Substitutions in a nanobody against PurS

The target is phosphoribosylformylglycinamidine synthase subunit PurS from a Thermoplasmata archaeon.

Target sequence: MDPTQRTVRIEVRVSLKPGVMDAEAESVEKALGLLAISPTPVVQTARIYDLEFSGVTVEEARRLAQEAVDRLLANPVVHRVSVRADPG

Starting nanobody, numbered sequentially along the chain: QVQLVESGGGSVQAGGSLRLSCAASGYIEDVNVFGWFRQAPGKEREGVAALQRFTGKTYYADSVKGRFTVSLDNAKNTVYLQMNSLKPEDTALYYCAASEFLTDNYLAPEDYDYWGQGTQVTVSA

In silico complex, binder last:
């Protein structure tokens, strides 16, 4: 692979902290119960940002993704966030 | 699975220094945060210091600011806690911890997935 075209993909998964109400998830749980999906699951929602970086190492991509989370992609009061490198 | 092994604990007189080490091994690729915690007899486990692995951002309990420094050697996957100007109230069992998650309080033990066995620090007057 040409180094100038190498890409690194990072998955940022933003979800609500335990104990924070997830109203969308609760609505989905109720609807699944009404549709007789049994046993009815506990539901959680999350937002995924798939970040694709060019011309950086995996370590640098992880650092940049973590900065993006700290500065933009999440509200740390209510969210918890995982950052994972995708094999590509 | 992530394994954490602490070392470097011991006995020291007040005003002295110690450096704790925590060697991380196993599947550590997605570990994003390391933390140091301590527990004195009869007290709850409390956060001491934490470090975001890839940004290098650090966090400290007010009681240790200016005296303790957390750092990471990525090549060795080893986290350090440099403890200076030690006081008798720093006496505790010190634990290393790791988490996959970024959150608002890196000194909260409930947010950490992996824990070491602990290393004892004793500070005499």
């Amino acid at each position: 692979m040409d180094p100038t075209q190498r890409t690194v993909r990072i998955e940022v998964r933003v979800s609500l902290k335990p104990g924070v109400m997830d109203a969308e998830a609760e609505s989905v749980e109720k609807a699944l119960g009404l549709l007789a999906i049994s046993p009815t699951p506990v539901v959680q929602t999350a937002r995924i940002y798939d970040l694709e970086f060019s011309g950086v190492t995996v370590e640098e991509a992880r650092r940049l993704a973590q900065e993006a989370v700290d500065r933009l992609l999440a509200n740390p009061v209510v969210h918890r966030v995982s950052v994972r490198a995708d094999p590509g | 699975q992530v394994q954490l092994v602490e070392s470097g604990g011991g006995s020291v007189q007040a005003g002295g220094s110690l450096r704790l080490s925590c060697a991380a091994s196993g599947y550590i690729e997605d570990v994003n945060v390391f933390g140091w915690f301590r527990q004195a007899p009869g007290k709850e486990r409390e956060g001491v210091a934490a470090l975001q692995r890839f940004t290098g951002k650090t966090y400290y309990a007010d009681s240790v600011k200016g005296r303790f420094t957390v750092s990471l050697d990525n090549a060795k996957n080893t986290v350090y806690l440099q403890m200076n100007s030690l006081k008798p109230e720093d006496t505790a069992l010190y634990y290393c911890a790791a988490s996959e998650f970024l959150t608002d309080n890196y000194l909260a033990p409930e947010d950490y997935d992996y824990w070491g066995q602990g290393t004892q620090v004793t500070v005499s007057a």

All structures and outcomes here are computed predictions, and none has been confirmed by experiment.

1. In the starting nanobody, the first working design, Phe54 of CDR2 rests against the target's helical Glu59, Arg62 and Arg63. What does Phe54→Ile do? Result: Predicted binding is reduced, and Phe54 stays. No reliable pose emerges; a branched side chain may cover the long arginine side chains less well than a flat ring.

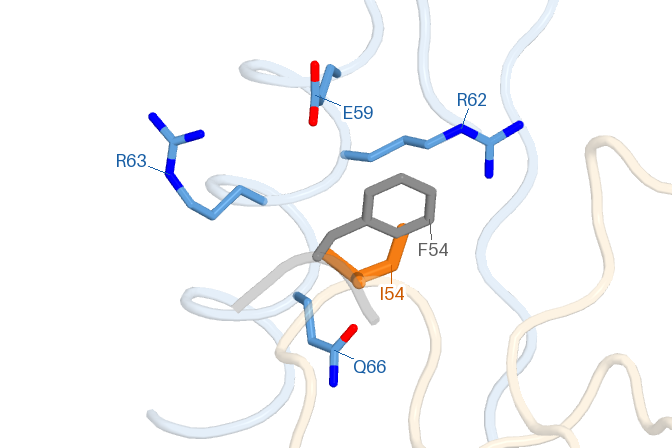
Phe54→Ile, with the old side chain in gray, the new in orange, and target Glu59, Arg62, Arg63 and Gln66 in blue. Dashes in these pictures mark polar contacts in a single prediction; some don't hold up in repeat predictions, and the text doesn't count them.

2. How does Phe54→Tyr fare against those same target residues? Result: The substitution is predicted to be tolerated, but is not adopted. Tyrosine still meets target Arg62 and Arg63 and trades Glu59 for Gln66, suggesting that the ring matters and the hydroxyl adds little.

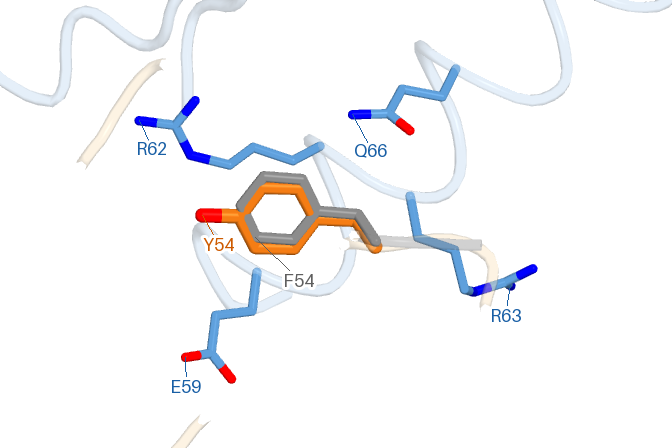
Phe54→Tyr beside target Glu59, Arg62, Arg63 and Gln66.

3. Asn32 in CDR1 hydrogen-bonds to the backbone of target Val83. What follows from Asn32→Phe? Result: Predicted affinity is far lower, so Asn32 remains. The nanobody cannot be placed with confidence. Phenylalanine cannot make that hydrogen bond and may be too bulky here.

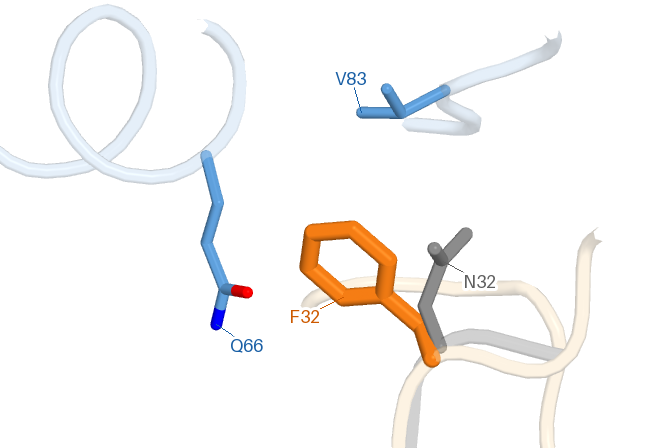
Asn32→Phe beside target Gln66 and Val83.

4. In CDR2, Gln52 hydrogen-bonds to target Gln66 and Asp70, Arg53 grazes Gln66, and Phe54 lies on the target helix. What about Gln52→Glu + Arg53→Lys + Phe54→Gln? Result: The set is predicted to be severely damaging and is dropped. There is no dependable pose. Repulsion from target Asp70 and loss of the ring are plausible causes that this trial cannot separate.

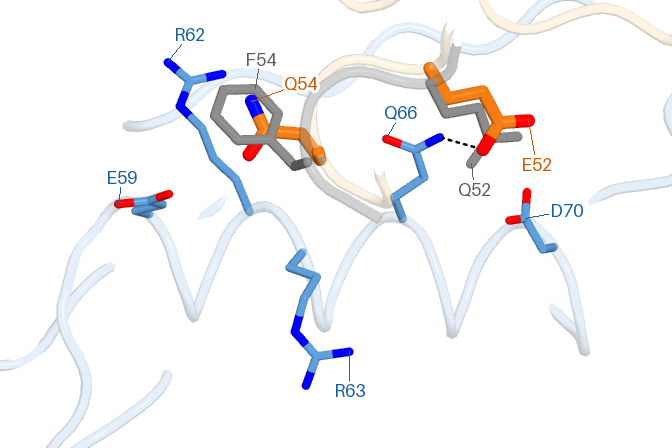
Phe54→Gln and Gln52→Glu with target Glu59, Arg62, Arg63, Gln66 and Asp70.

5. Asp104 in CDR3 forms a salt bridge with target Lys17 and contacts Pro76, while binder Arg53 and Thr103 only skim the target. What comes of Arg53→Gln + Thr103→Glu + Asp104→Glu? Result: Predicted binding is greatly reduced, and none is kept. With no trustworthy pose, contacts cannot show which substitution is responsible.

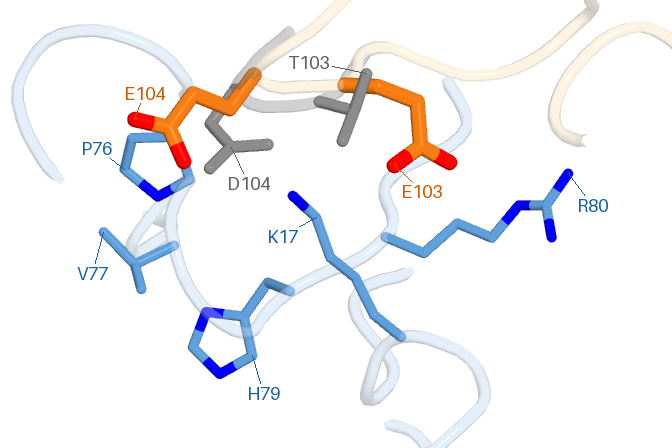
Asp104→Glu and Thr103→Glu with target Lys17, Pro76, Val77, His79 and Arg80.

6. Binder Asn32 still bonds to the backbone of target Val83. How does Asn32→Leu compare? Result: Predicted binding is improved, and Leu32 enters the working design. It lies against target Ser82 and Val83, although binder Asp30 loses its salt bridge to target Arg62. A medium-sized nonpolar side chain seems to suit this strand better than the hydrogen bond does.

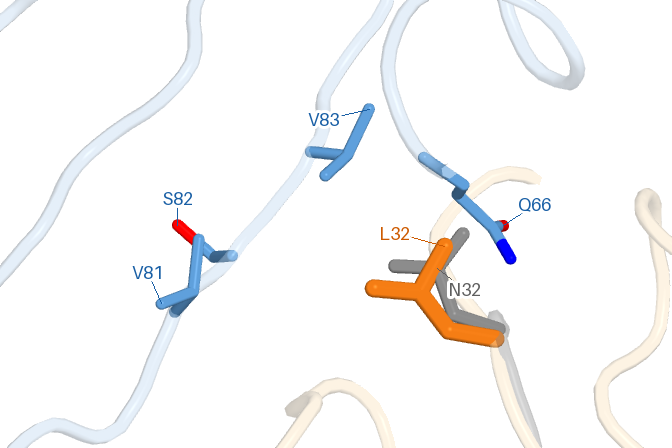
Asn32→Leu beside target Gln66, Val81, Ser82 and Val83.

7. With Leu32 in place, binder Phe54 touches target Glu59, Arg62, Arg63 and Gln66. What does Phe54→Tyr do in this setting? Result: Predicted binding is essentially unchanged, and Phe54 stays. Tyrosine touches the same residues, so the rings appear interchangeable. Binder Asp30 regains its bridge to target Arg62 without evident benefit.

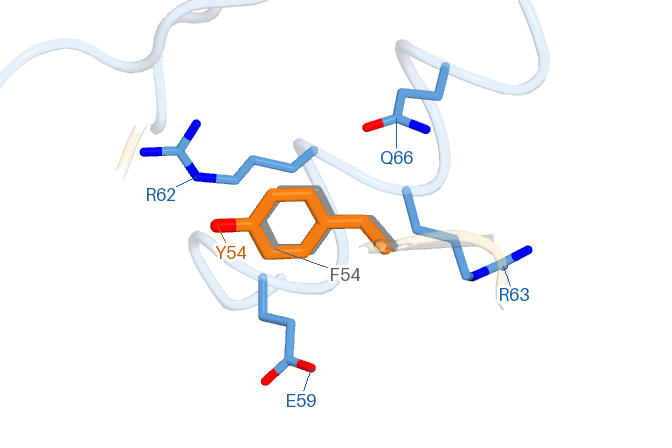
Phe54→Tyr with target Glu59, Arg62, Arg63 and Gln66.

8. In the working design, Gln52 hydrogen-bonds to target Gln66. What is the effect of Gln52→Arg? Result: Predicted affinity is much higher, and Arg52 is carried forward. It keeps the hydrogen bond and adds a salt bridge to target Asp70, while the backbone of binder Arg53 now bonds to Gln66. Arginine's broad, positive tip can serve both partners, which probably outweighs the contacts lost between binder Phe54 and target Gln66 and between binder Lys57 and target Glu67.

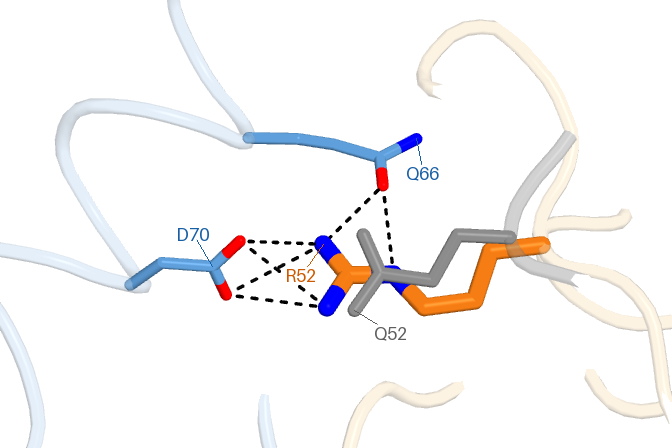
Gln52→Arg beside target Gln66 and Asp70.

9. Binder Glu29 bonds through its backbone to target Arg62, Arg52 engages target Gln66 and Asp70, and Thr55 leans on Gln66. How does Glu29→Asp + Arg52→Lys + Thr55→Gln fare? Result: The combination is predicted to be damaging and is set aside. Asp29 keeps the backbone bond, Lys52 keeps the salt bridge, and Gln55 adds hydrogen bonds to target Glu67 and Asp70. However, binder positions 52 and 53 stop bonding to Gln66, a possible cause, though no substitution is isolated.

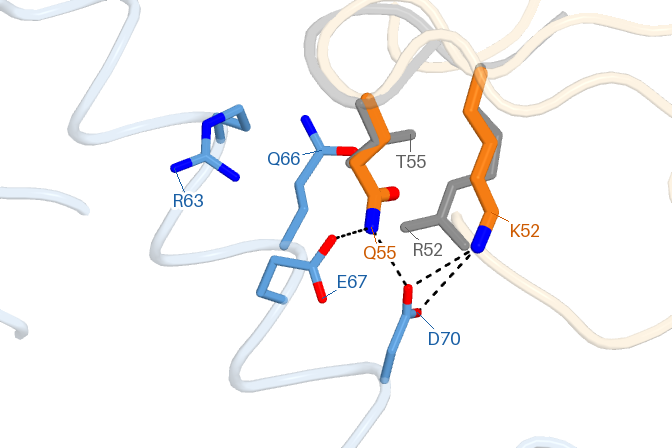
Thr55→Gln and Arg52→Lys with target Arg63, Gln66, Glu67 and Asp70.

10. Leu102 in CDR3 nestles against target Gln66 and Val69 and pairs backbone to backbone with Val81. What happens with Leu102→Val? Result: Predicted affinity is lower, so leucine stays. The backbone bond survives but the side-chain packing disappears, probably because valine is too short to reach the helix.

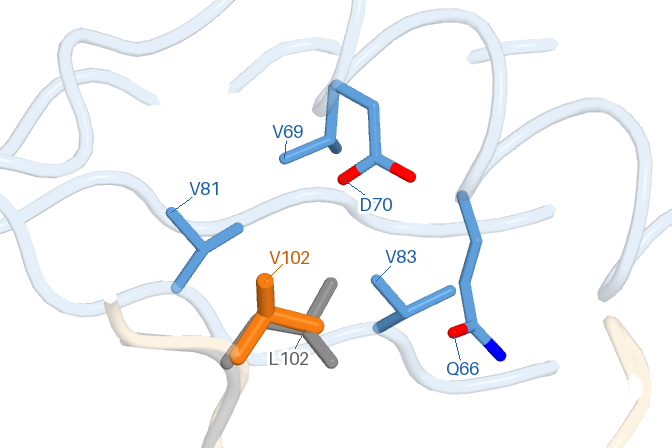
Leu102→Val among target Gln66, Val69, Asp70, Val81 and Val83.

11. Binder Phe101 lies over target Arg80 and Ser82. What does Phe101→Tyr bring? Result: Predicted binding is about the same, and the substitution is not taken up. The contacts persist, and the hydroxyl apparently finds no useful partner.

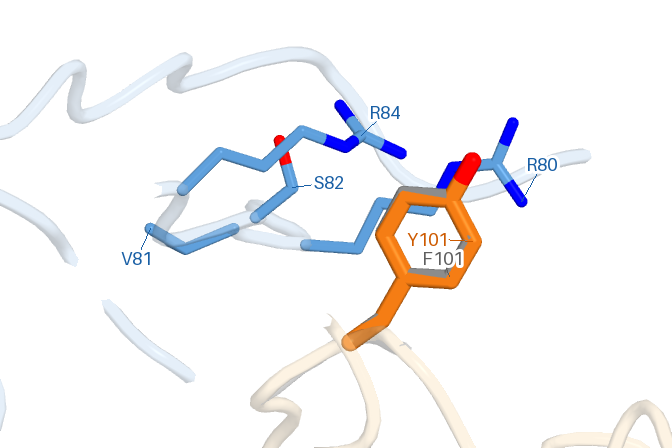
Phe101→Tyr beside target Arg80, Val81, Ser82 and Arg84.

12. What if binder Leu102, in contact with target Gln66, Val69 and Val81, undergoes Leu102→Tyr? Result: This is predicted to be highly damaging, and Leu102 remains. No convincing pose is found. Taken with valine, this suggests a space that fits leucine but cannot hold a large ring.

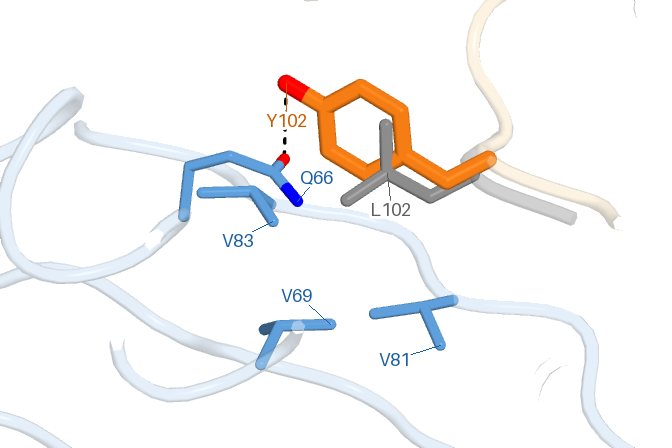
Leu102→Tyr among target Gln66, Val69, Val81 and Val83.

13. Binder Thr55 touches target Gln66, Phe101 covers target Arg80 and Ser82, and binder Asp113 has no lasting target contact. What follows from Thr55→Ile + Phe101→Trp + Asp113→Glu? Result: The set is predicted to be advantageous, and all three join the working design. Ile55 additionally reaches target Arg63, Trp101 adds target Val81, and Glu113 remains unengaged. Binder Phe54 and Leu102 lose target Glu59 and Val69, respectively. Broader nonpolar packing may explain the gain, but no single substitution can be credited.

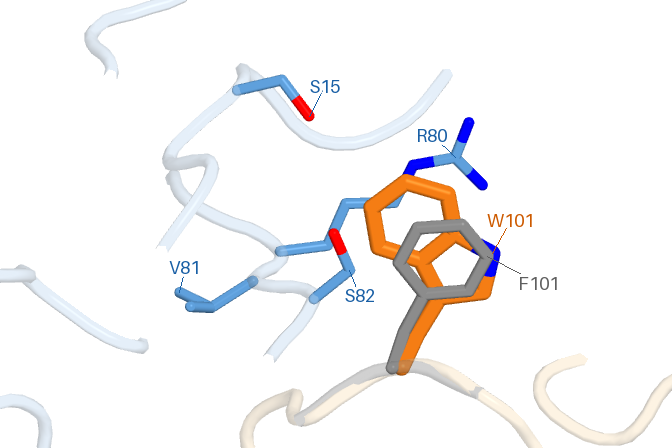
Phe101→Trp beside target Ser15, Arg80, Val81 and Ser82.

14. Binder Leu32 sits against target Ser82 and Val83. How does Leu32→Ala compare? Result: Predicted binding is reduced, and Leu32 is retained. Alanine only brushes target Gln66, and nearby contacts shift, with binder Asp30 switching its salt bridge from target Arg84 to Arg62. A methyl group seems too small to cover the strand.

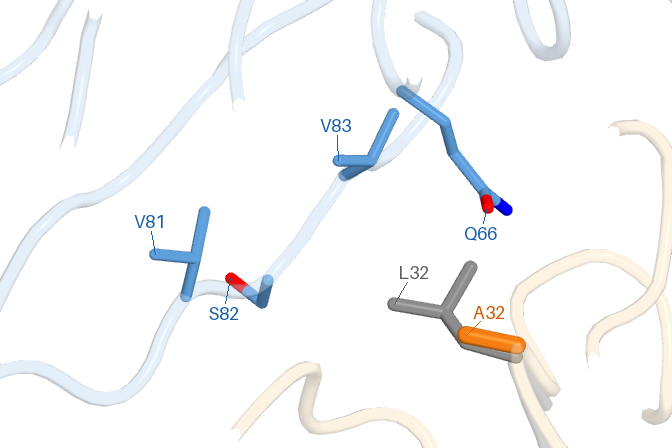
Leu32→Ala beside target Gln66, Val81, Ser82 and Val83.

15. Binder Leu32 and Trp101 together cover the target strand from Arg80 to Val83, and the Arg53 backbone bonds to target Gln66. What about Leu32→Phe + Arg53→Asn + Trp101→Asn? Result: Predicted affinity is far lower, and the working design stands. Phe32 touches target Gln66 and Val83, Asn53 keeps the backbone bond, and Asn101 meets only target Arg80. Binder Leu102 shifts its packing from Gln66 to Val81. Lost aromatic surface at 101 and crowding at 32 could both contribute.

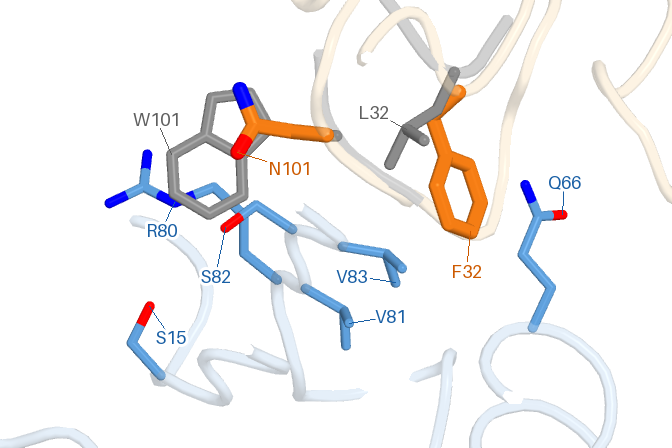
Trp101→Asn and Leu32→Phe with target Ser15, Gln66 and Arg80 through Val83.

16. Binder Arg52 hydrogen-bonds to target Gln66 and pairs with Asp70. What does Arg52→Asn do? Result: Predicted binding is sharply reduced, so arginine stays. Asparagine still bonds to Gln66, but the salt bridge goes, as do binder Lys57's bridge to Asp70 and binder Arg53's backbone bond. Arginine's charge and reach probably steady the surrounding loop too.

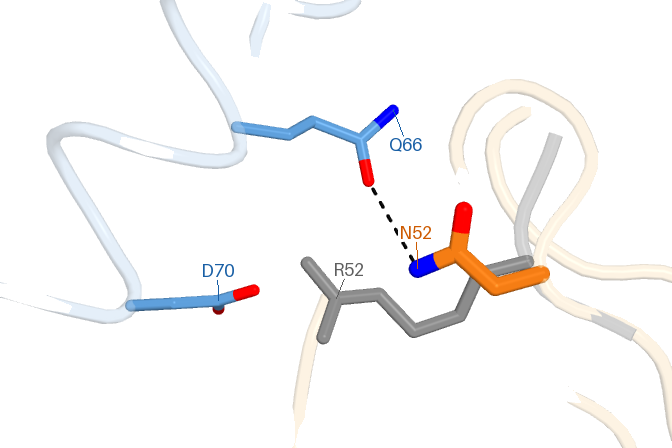
Arg52→Asn beside target Gln66 and Asp70.

17. Binder Asp104 pairs with target Lys17 and rests on Pro76. What comes of Asp104→Ile? Result: The substitution is predicted to be damaging and is left out. Isoleucine contacts target Pro76 and Val77, but this packing apparently cannot replace the lost salt bridge.

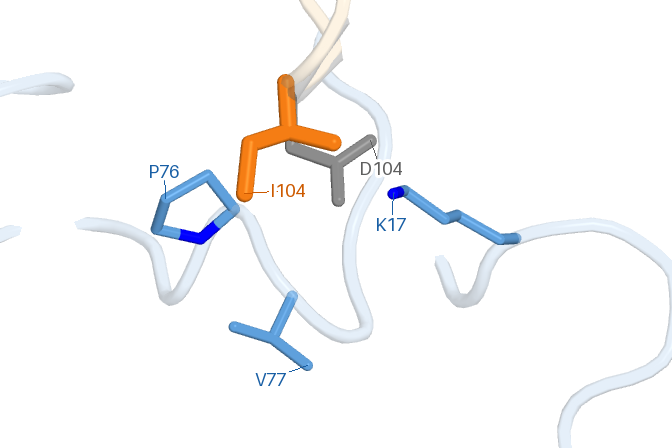
Asp104→Ile beside target Lys17, Pro76 and Val77.

The best design overall carries Asn32→Leu + Gln52→Arg + Thr55→Ile + Phe101→Trp + Asp113→Glu. Its interface is modelled with confidence, and its predicted binding is greatly improved over the start.

Final sequence: QVQLVESGGGSVQAGGSLRLSCAASGYIEDVLVFGWFRQAPGKEREGVAALRRFIGKTYYADSVKGRFTVSLDNAKNTVYLQMNSLKPEDTALYYCAASEWLTDNYLAPEDYEYWGQGTQVTVSA

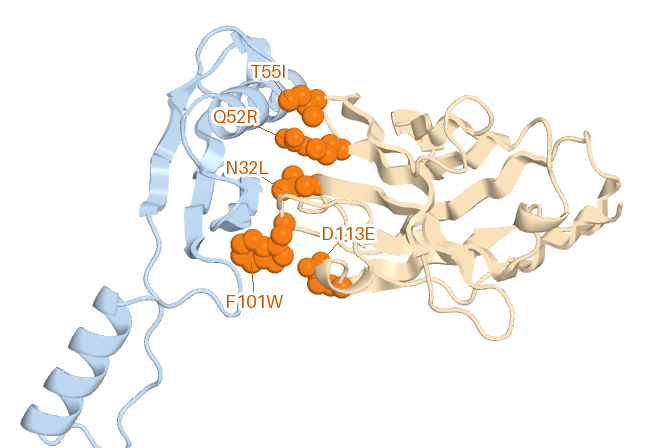
The whole final complex, with the target pale blue, the binder pale orange, and side chains that differ from the start as orange spheres.

Against the target's helix, the predictions favor arginine at binder position 52, where it engages target Gln66 and Asp70, with binder Lys57 also pairing with Asp70. They favor an aromatic ring at 54, either phenylalanine or tyrosine, over target Arg62 and Arg63.

Along the target's strand, they favor leucine at binder position 32, covering Ser82 and Val83, and at 102, bonding to the Val81 backbone while reaching the helix. An aromatic residue suits 101, although Trp101 and Ile55 are supported only jointly, along with Glu113. Aspartate at 104 complements target Lys17.

The predictions argue against small side chains or large rings at 32 and 102, a short neutral residue at 52, and removing the ring at 54 or the charge at 104.